# An antibody Fv against an ArsR-type helix-turn-helix protein

Target, an HTH arsR-type domain-containing protein from Pseudomonadota: MTRIPKEKIISASEGLRAIAHEVRLSVLCNLLNGPMCVQELMEATGAAQSNLSQHLAKMRLMGVICNEKRGQQVYYRIANPAFSELVHALQNIYCPEMCKIAVKEG

Starting Fv: VH: QVQLKESGPGLVQPSQTLSLTCTVSGFSLTFHIDNWVRQATGRGLEWMGGVVSEIFKSYNSALKSRLTITRDTSKSQVFLKMHSLQSEDTATYYCARIGFDEEGFPLGMDAWGQGTTVTVSS VL: DIQMTQSPASLSASLGETVTIECRASEDVENLLAWYQQKPGKSPQLLIYNADKLATGVPSRFSGSGSGTQYSLKINSLQSEDVASYFCQHIWSPHMTFGGGTKLELK

Structures and effects alike came from computational modelling, and none was measured. Numbering is sequential along each chain. H: and L: mark the heavy and light chains, and unprefixed residues belong to the target.

The site was largely helical. The starting Fv met the N-terminal helix (Glu7, Ser11, Glu14) with CDR-H1, CDR-H2 and the heavy framework. CDR-H3 and the light chain lay along a helix running from Ser53 to the hydrophobic pair Leu61 and Met62.

## CDR-H1 and the light-chain contacts

Step 1 combined H:F31L, H:I33L, L:N50I and L:P94G, and was predicted to be strongly deleterious. H:Phe31 had packed against Glu14 and Arg17, H:Ile33 and L:Pro94 against Leu61, and L:Asn50 had hydrogen-bonded to Gln54. Isoleucine cannot make that side-chain bond, and glycine offers little to pack with. The variant could not be placed reliably, however, so the cause remained uncertain.

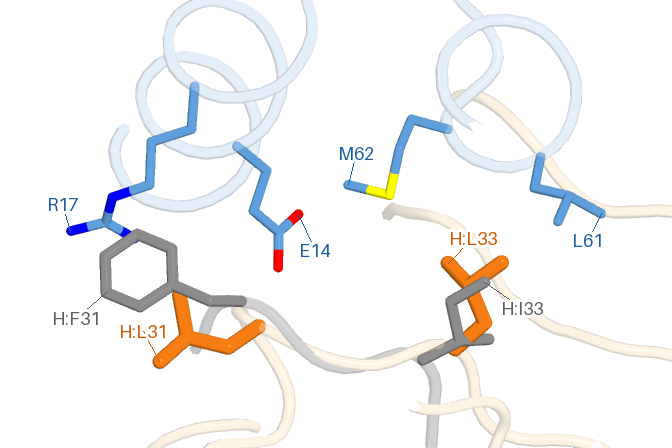
H:F31L and H:I33L near Glu14, Arg17, Leu61 and Met62, with old side chains gray, new ones orange and target residues blue. Only one of the repeated predictions is pictured each time, with dashes for its possible hydrogen bonds; a bond that most other predictions lack is treated as absent in the text.

With H:T30W and L:W92E in step 2, computed binding fell sharply, and again no dependable pose emerged. H:Thr30 had rested on Glu14, while L:Trp92 had covered Arg60 and Asn67. Glutamate might pair with arginine, but probably could not replace the broad indole surface. Added bulk at H:30 may also have contributed.

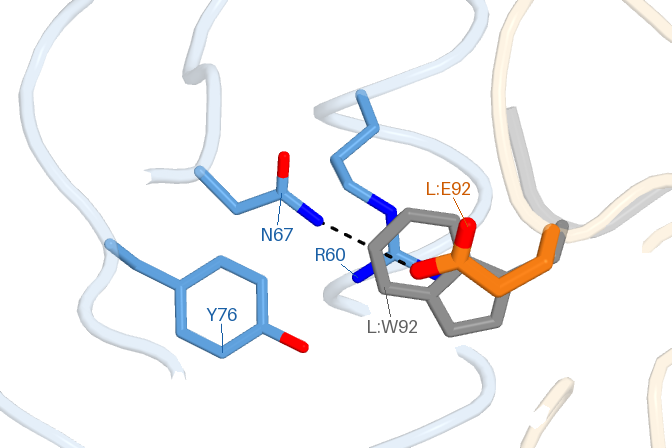
L:W92E beside Arg60, Asn67 and Tyr76.

Step 3, H:L29F with H:F105N, was predicted to be neutral and was not retained. H:29 remained marginal to the interface. In CDR-H3, asparagine gave up the ring's packing on His55 but hydrogen-bonded to Gln54. A salt bridge formed between H:Glu54 and Lys8, while other CDR-H3 contacts with Arg24, Ala57 and Met62 disappeared. Gains and losses apparently balanced.

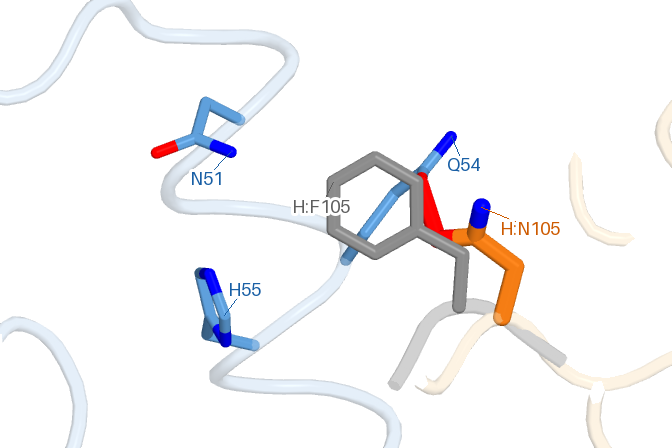
H:F105N beside Asn51, Gln54 and His55.

Computed binding went up in step 4 with H:F31T and L:E27W, and this design became the current lead. L:Glu27 had made no stable contact, whereas tryptophan packed on Lys69, plausibly against the aliphatic part of its side chain. H:Thr31 lost the phenylalanine's contacts with Glu14 and Arg17, but H:Thr30 gained a backbone hydrogen bond to Arg17. Neither edit was tested alone.

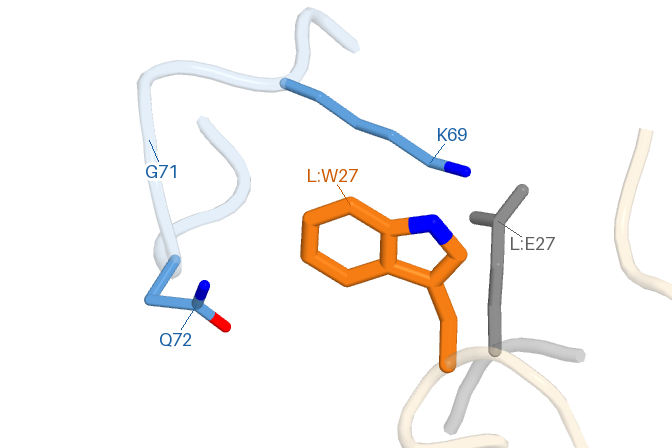
L:E27W beside Lys69, Gly71 and Gln72.

## CDR-H2, CDR-H3 and the light-chain edge

Step 5 introduced H:V52W and H:S53R, a pair predicted to be highly deleterious. In CDR-H2, tryptophan kept the valine's contact with Met62 and also reached Glu14, while arginine hydrogen-bonded to the Ser11 backbone. Yet H:Thr30 lost both Glu14 and Arg17, and H:Glu54 no longer packed on Glu7. Two large side chains may have displaced neighbouring residues from the N-terminal helix.

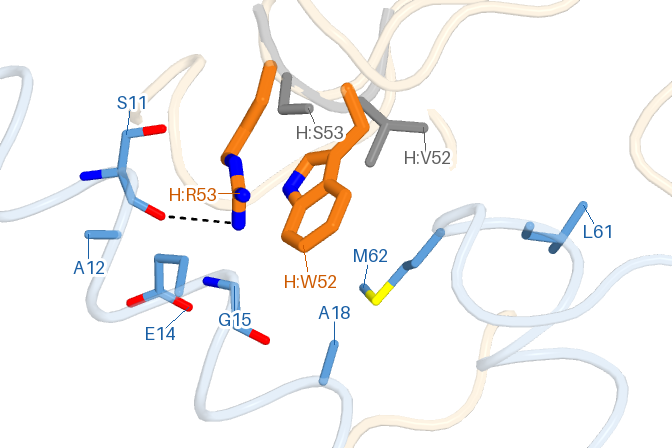
H:V52W and H:S53R near Ser11, Glu14, Leu61 and Met62.

In step 6, H:S53N, H:F100R, L:E30L and L:L32R together sent computed binding far down, leaving no trustworthy pose. In the current lead, H:Phe100 packed on Lys58, Leu61 and Met62, and L:Leu32 on Ala57. Arginines probably suited these nonpolar contacts poorly, especially near Lys58 and Arg60. Leucine also could not reproduce the hydrogen bond from L:Glu30 to Ser53.

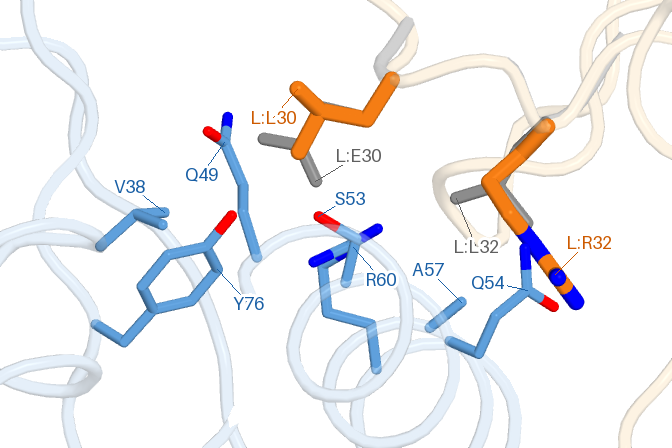
L:L32R and L:E30L laid onto the earlier design's pose, near Ser53, Gln54, Ala57 and Arg60.

Step 7 paired L:E30P with L:S93V. The predicted effect was severely deleterious, and the complex could not be modelled with confidence. L:Ser93 had only grazed Arg60 and Leu61. The likelier cause was the proline, which removed the carboxylate facing Ser53 and would constrain the CDR-L1 backbone.

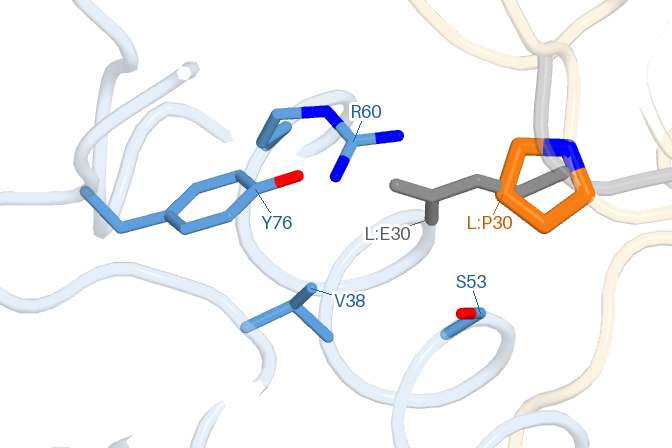
L:E30P near Ser53, Arg60 and Tyr76.

Computed binding went down with H:G104R and L:N50D in step 8. Aspartate preserved the hydrogen bond to Gln54. H:Gly104 had made little contact, whereas arginine packed on Lys58 and brought two positive charges together. H:Glu103 lost its backbone hydrogen bond to Arg24, and H:Phe100 lost Met62. Both losses had also occurred in neutral step 3, so repulsion was a plausible additional cost.

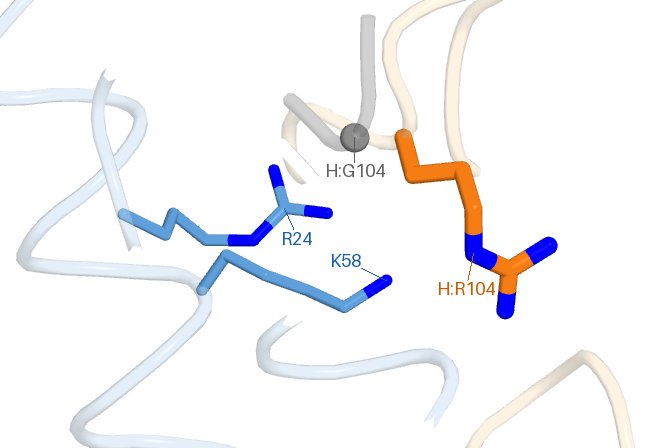
H:G104R beside Arg24 and Lys58.

Step 9 comprised H:L29V, H:E54I, H:F100L and L:E30R, which lowered computed binding steeply and yielded no reliable placement. Isoleucine removed the charge of H:Glu54, which had lain close to Glu7. However, leucine offered less surface than H:Phe100 for Lys58, Leu61 and Met62, and arginine reversed the charge of the residue bonded to Ser53. The individual effects could not be separated.

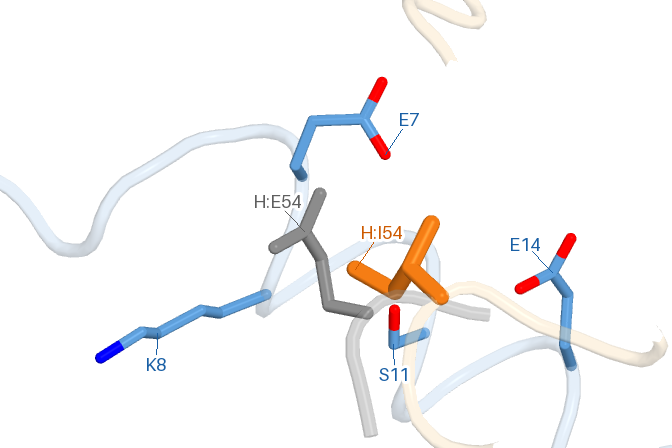
H:E54I laid onto the earlier design's pose, near Glu7, Lys8, Ser11 and Glu14.

L:L32Y and L:W92S, in step 10, were predicted to be strongly deleterious. Tyrosine still packed on Ala57 and added hydrogen bonds to Ser53 and Gln54, but L:Glu30 left Ser53 for Tyr76. L:Ser92 retained the backbone hydrogen bond to Arg60 while losing the tryptophan's packing on Arg60, Asn67 and Val74. The new polar contacts apparently did not compensate for that lost surface.

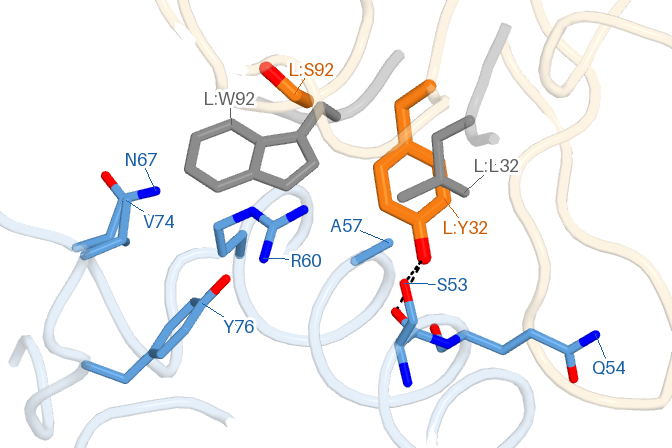
L:L32Y and L:W92S near Ser53, Ala57, Arg60, Asn67 and Val74.

Step 11 brought H:I33T, H:F56K, H:G104A and L:S93F, and computed binding dropped a long way. H:Thr33 lost the isoleucine's packing on Leu61 and Met62, and H:Lys56 kept Gly63 but not Met62. H:Phe100 also lost Met62. L:Phe93 gained packing on Ala57 and Leu61, and H:Ala104 on Lys58, but these gains seemingly could not offset the thinner hydrophobic cover over Met62.

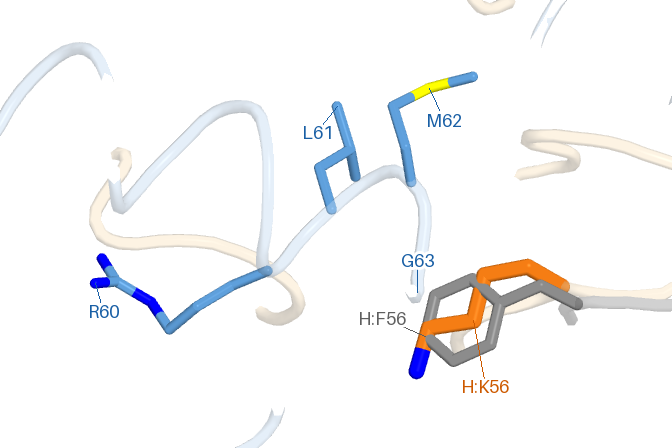
H:F56K near Arg60, Leu61, Met62 and Gly63.

A large fall in computed binding followed H:S53R and H:F100Y in step 12. Arginine packed on Gly15 instead of Ser11, and H:Thr30 lost Glu14 and Arg17, as it had with the same arginine in step 5. Tyrosine only brushed Met62, where phenylalanine had packed on three residues. Its hydroxyl may have fitted this largely nonpolar patch poorly.

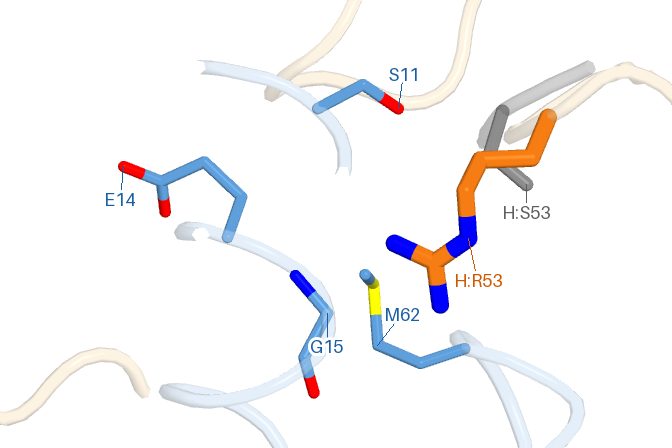
H:S53R near Ser11, Glu14, Gly15 and Met62.

## The N-terminal helix, Ala57 and Met62

Step 13 combined H:E54S, H:I55D, L:L32I and L:S93D, was predicted to be beneficial, and replaced the current lead. H:Ser54 removed a negative charge near Glu7 and added a side-chain hydrogen bond to Ser11. H:Asp55 formed a salt bridge with Lys8, where isoleucine had made no stable contact. L:Ile32 still packed on Ala57, L:Asp93 stayed peripheral, and L:Ile91 gained Leu61. Better charge matching was a plausible explanation, although no edit was isolated.

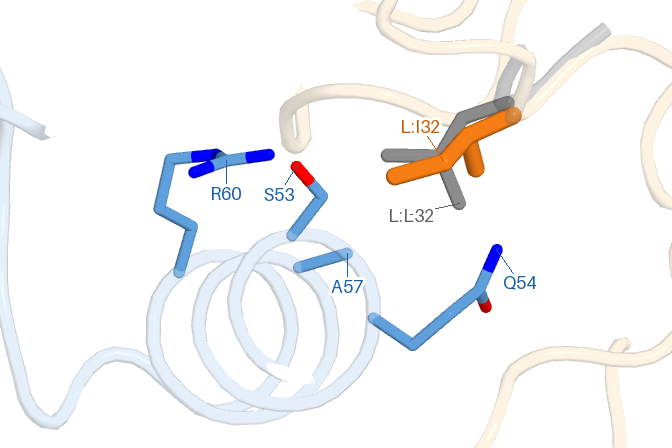
L:L32I near Ser53, Gln54, Ala57 and Arg60.

In step 14, H:V52T and the reversion L:I32L were predicted to be deleterious. Both positions kept their partners, Met62 and Ala57 respectively, so their own contacts did not explain the decline. Elsewhere, H:Ile33 lost Leu61, and framework H:Arg71 exchanged its salt bridge with Glu14 for a hydrogen bond to Ser11.

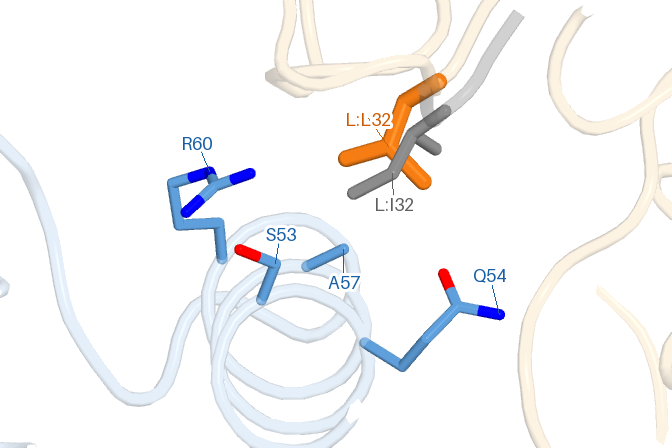
L:I32L near Ser53, Gln54, Ala57 and Arg60.

Step 15 joined H:L29P to H:V52T. Computed binding went up, and both edits were kept. H:Thr52 packed on Met62 as valine had. H:Pro29 made no stable contact, but nearby H:Thr31 now hydrogen-bonded to Glu14 through both backbone and side chain, and packed on Met62, suggesting that proline had reshaped CDR-H1. H:Arg71 again lost its Glu14 salt bridge. Since H:V52T featured in both a decline and a gain, the difference probably lay with H:Pro29, L:Ile32 or both.

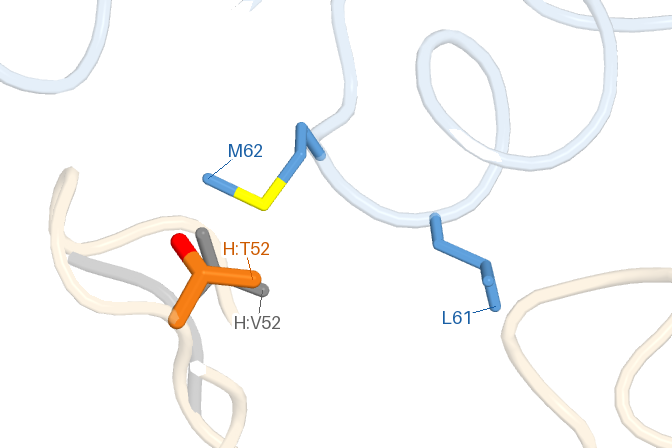
H:V52T beside Leu61 and Met62.

## The interface as a whole

The best design came from step 15: VH: QVQLKESGPGLVQPSQTLSLTCTVSGFSPTTHIDNWVRQATGRGLEWMGGVTSSDFKSYNSALKSRLTITRDTSKSQVFLKMHSLQSEDTATYYCARIGFDEEGFPLGMDAWGQGTTVTVSS VL: DIQMTQSPASLSASLGETVTIECRASWDVENILAWYQQKPGKSPQLLIYNADKLATGVPSRFSGSGSGTQYSLKINSLQSEDVASYFCQHIWDPHMTFGGGTKLELK

It carried H:L29P, H:F31T, H:V52T, H:E54S, H:I55D, L:E27W, L:L32I and L:S93D. Its modelled interface was confident, and its predicted binding was far above that of the starting Fv.

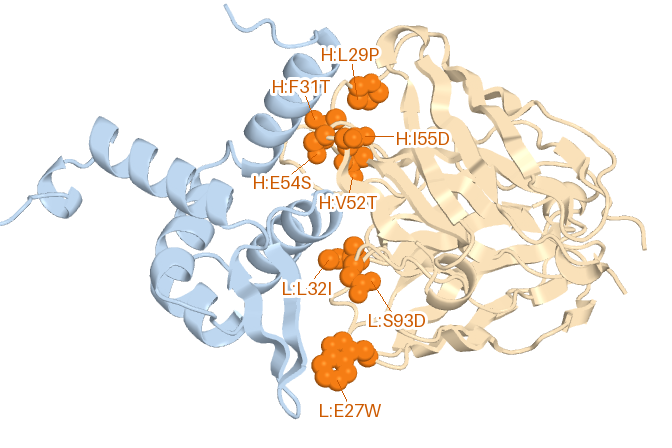
The final complex, with the target pale blue, the binder pale orange and side chains that differ from the start shown as orange spheres.

Because edits always came in groups, preferences at single positions remained inferences. The predictions favored a mainly hydrophobic core over Leu61 and Met62, supplied by H:Ile33, H:Phe56 and H:Phe100 and flanked by H:Pro106, L:Ile91 and L:Pro94. At Glu14 they favored small hydroxyl-bearing residues, with H:Thr30, H:Thr31 and H:Ser53 all hydrogen-bonding there and H:Ser54 packing alongside. The Lys8 salt bridge from H:Asp55 was not evident in the final model.

On the light chain, they favored broad aromatic surfaces, with L:Trp92 over Arg60, Asn67 and Val74, and L:Trp27 over Lys69, Gln72 and Val74. They also favored an aliphatic L:Ile32 on Ala57 and hydrogen-bonding partners for Ser53 and Gln54, namely L:Glu30 and L:Asn50.

The predictions argued against bulk at H:52 and H:53, positive charge near Lys58, polar replacements for the core isoleucine and phenylalanines, and replacement of L:Glu30 or L:Trp92. New contacts elsewhere did not rescue computed binding when these anchors were lost.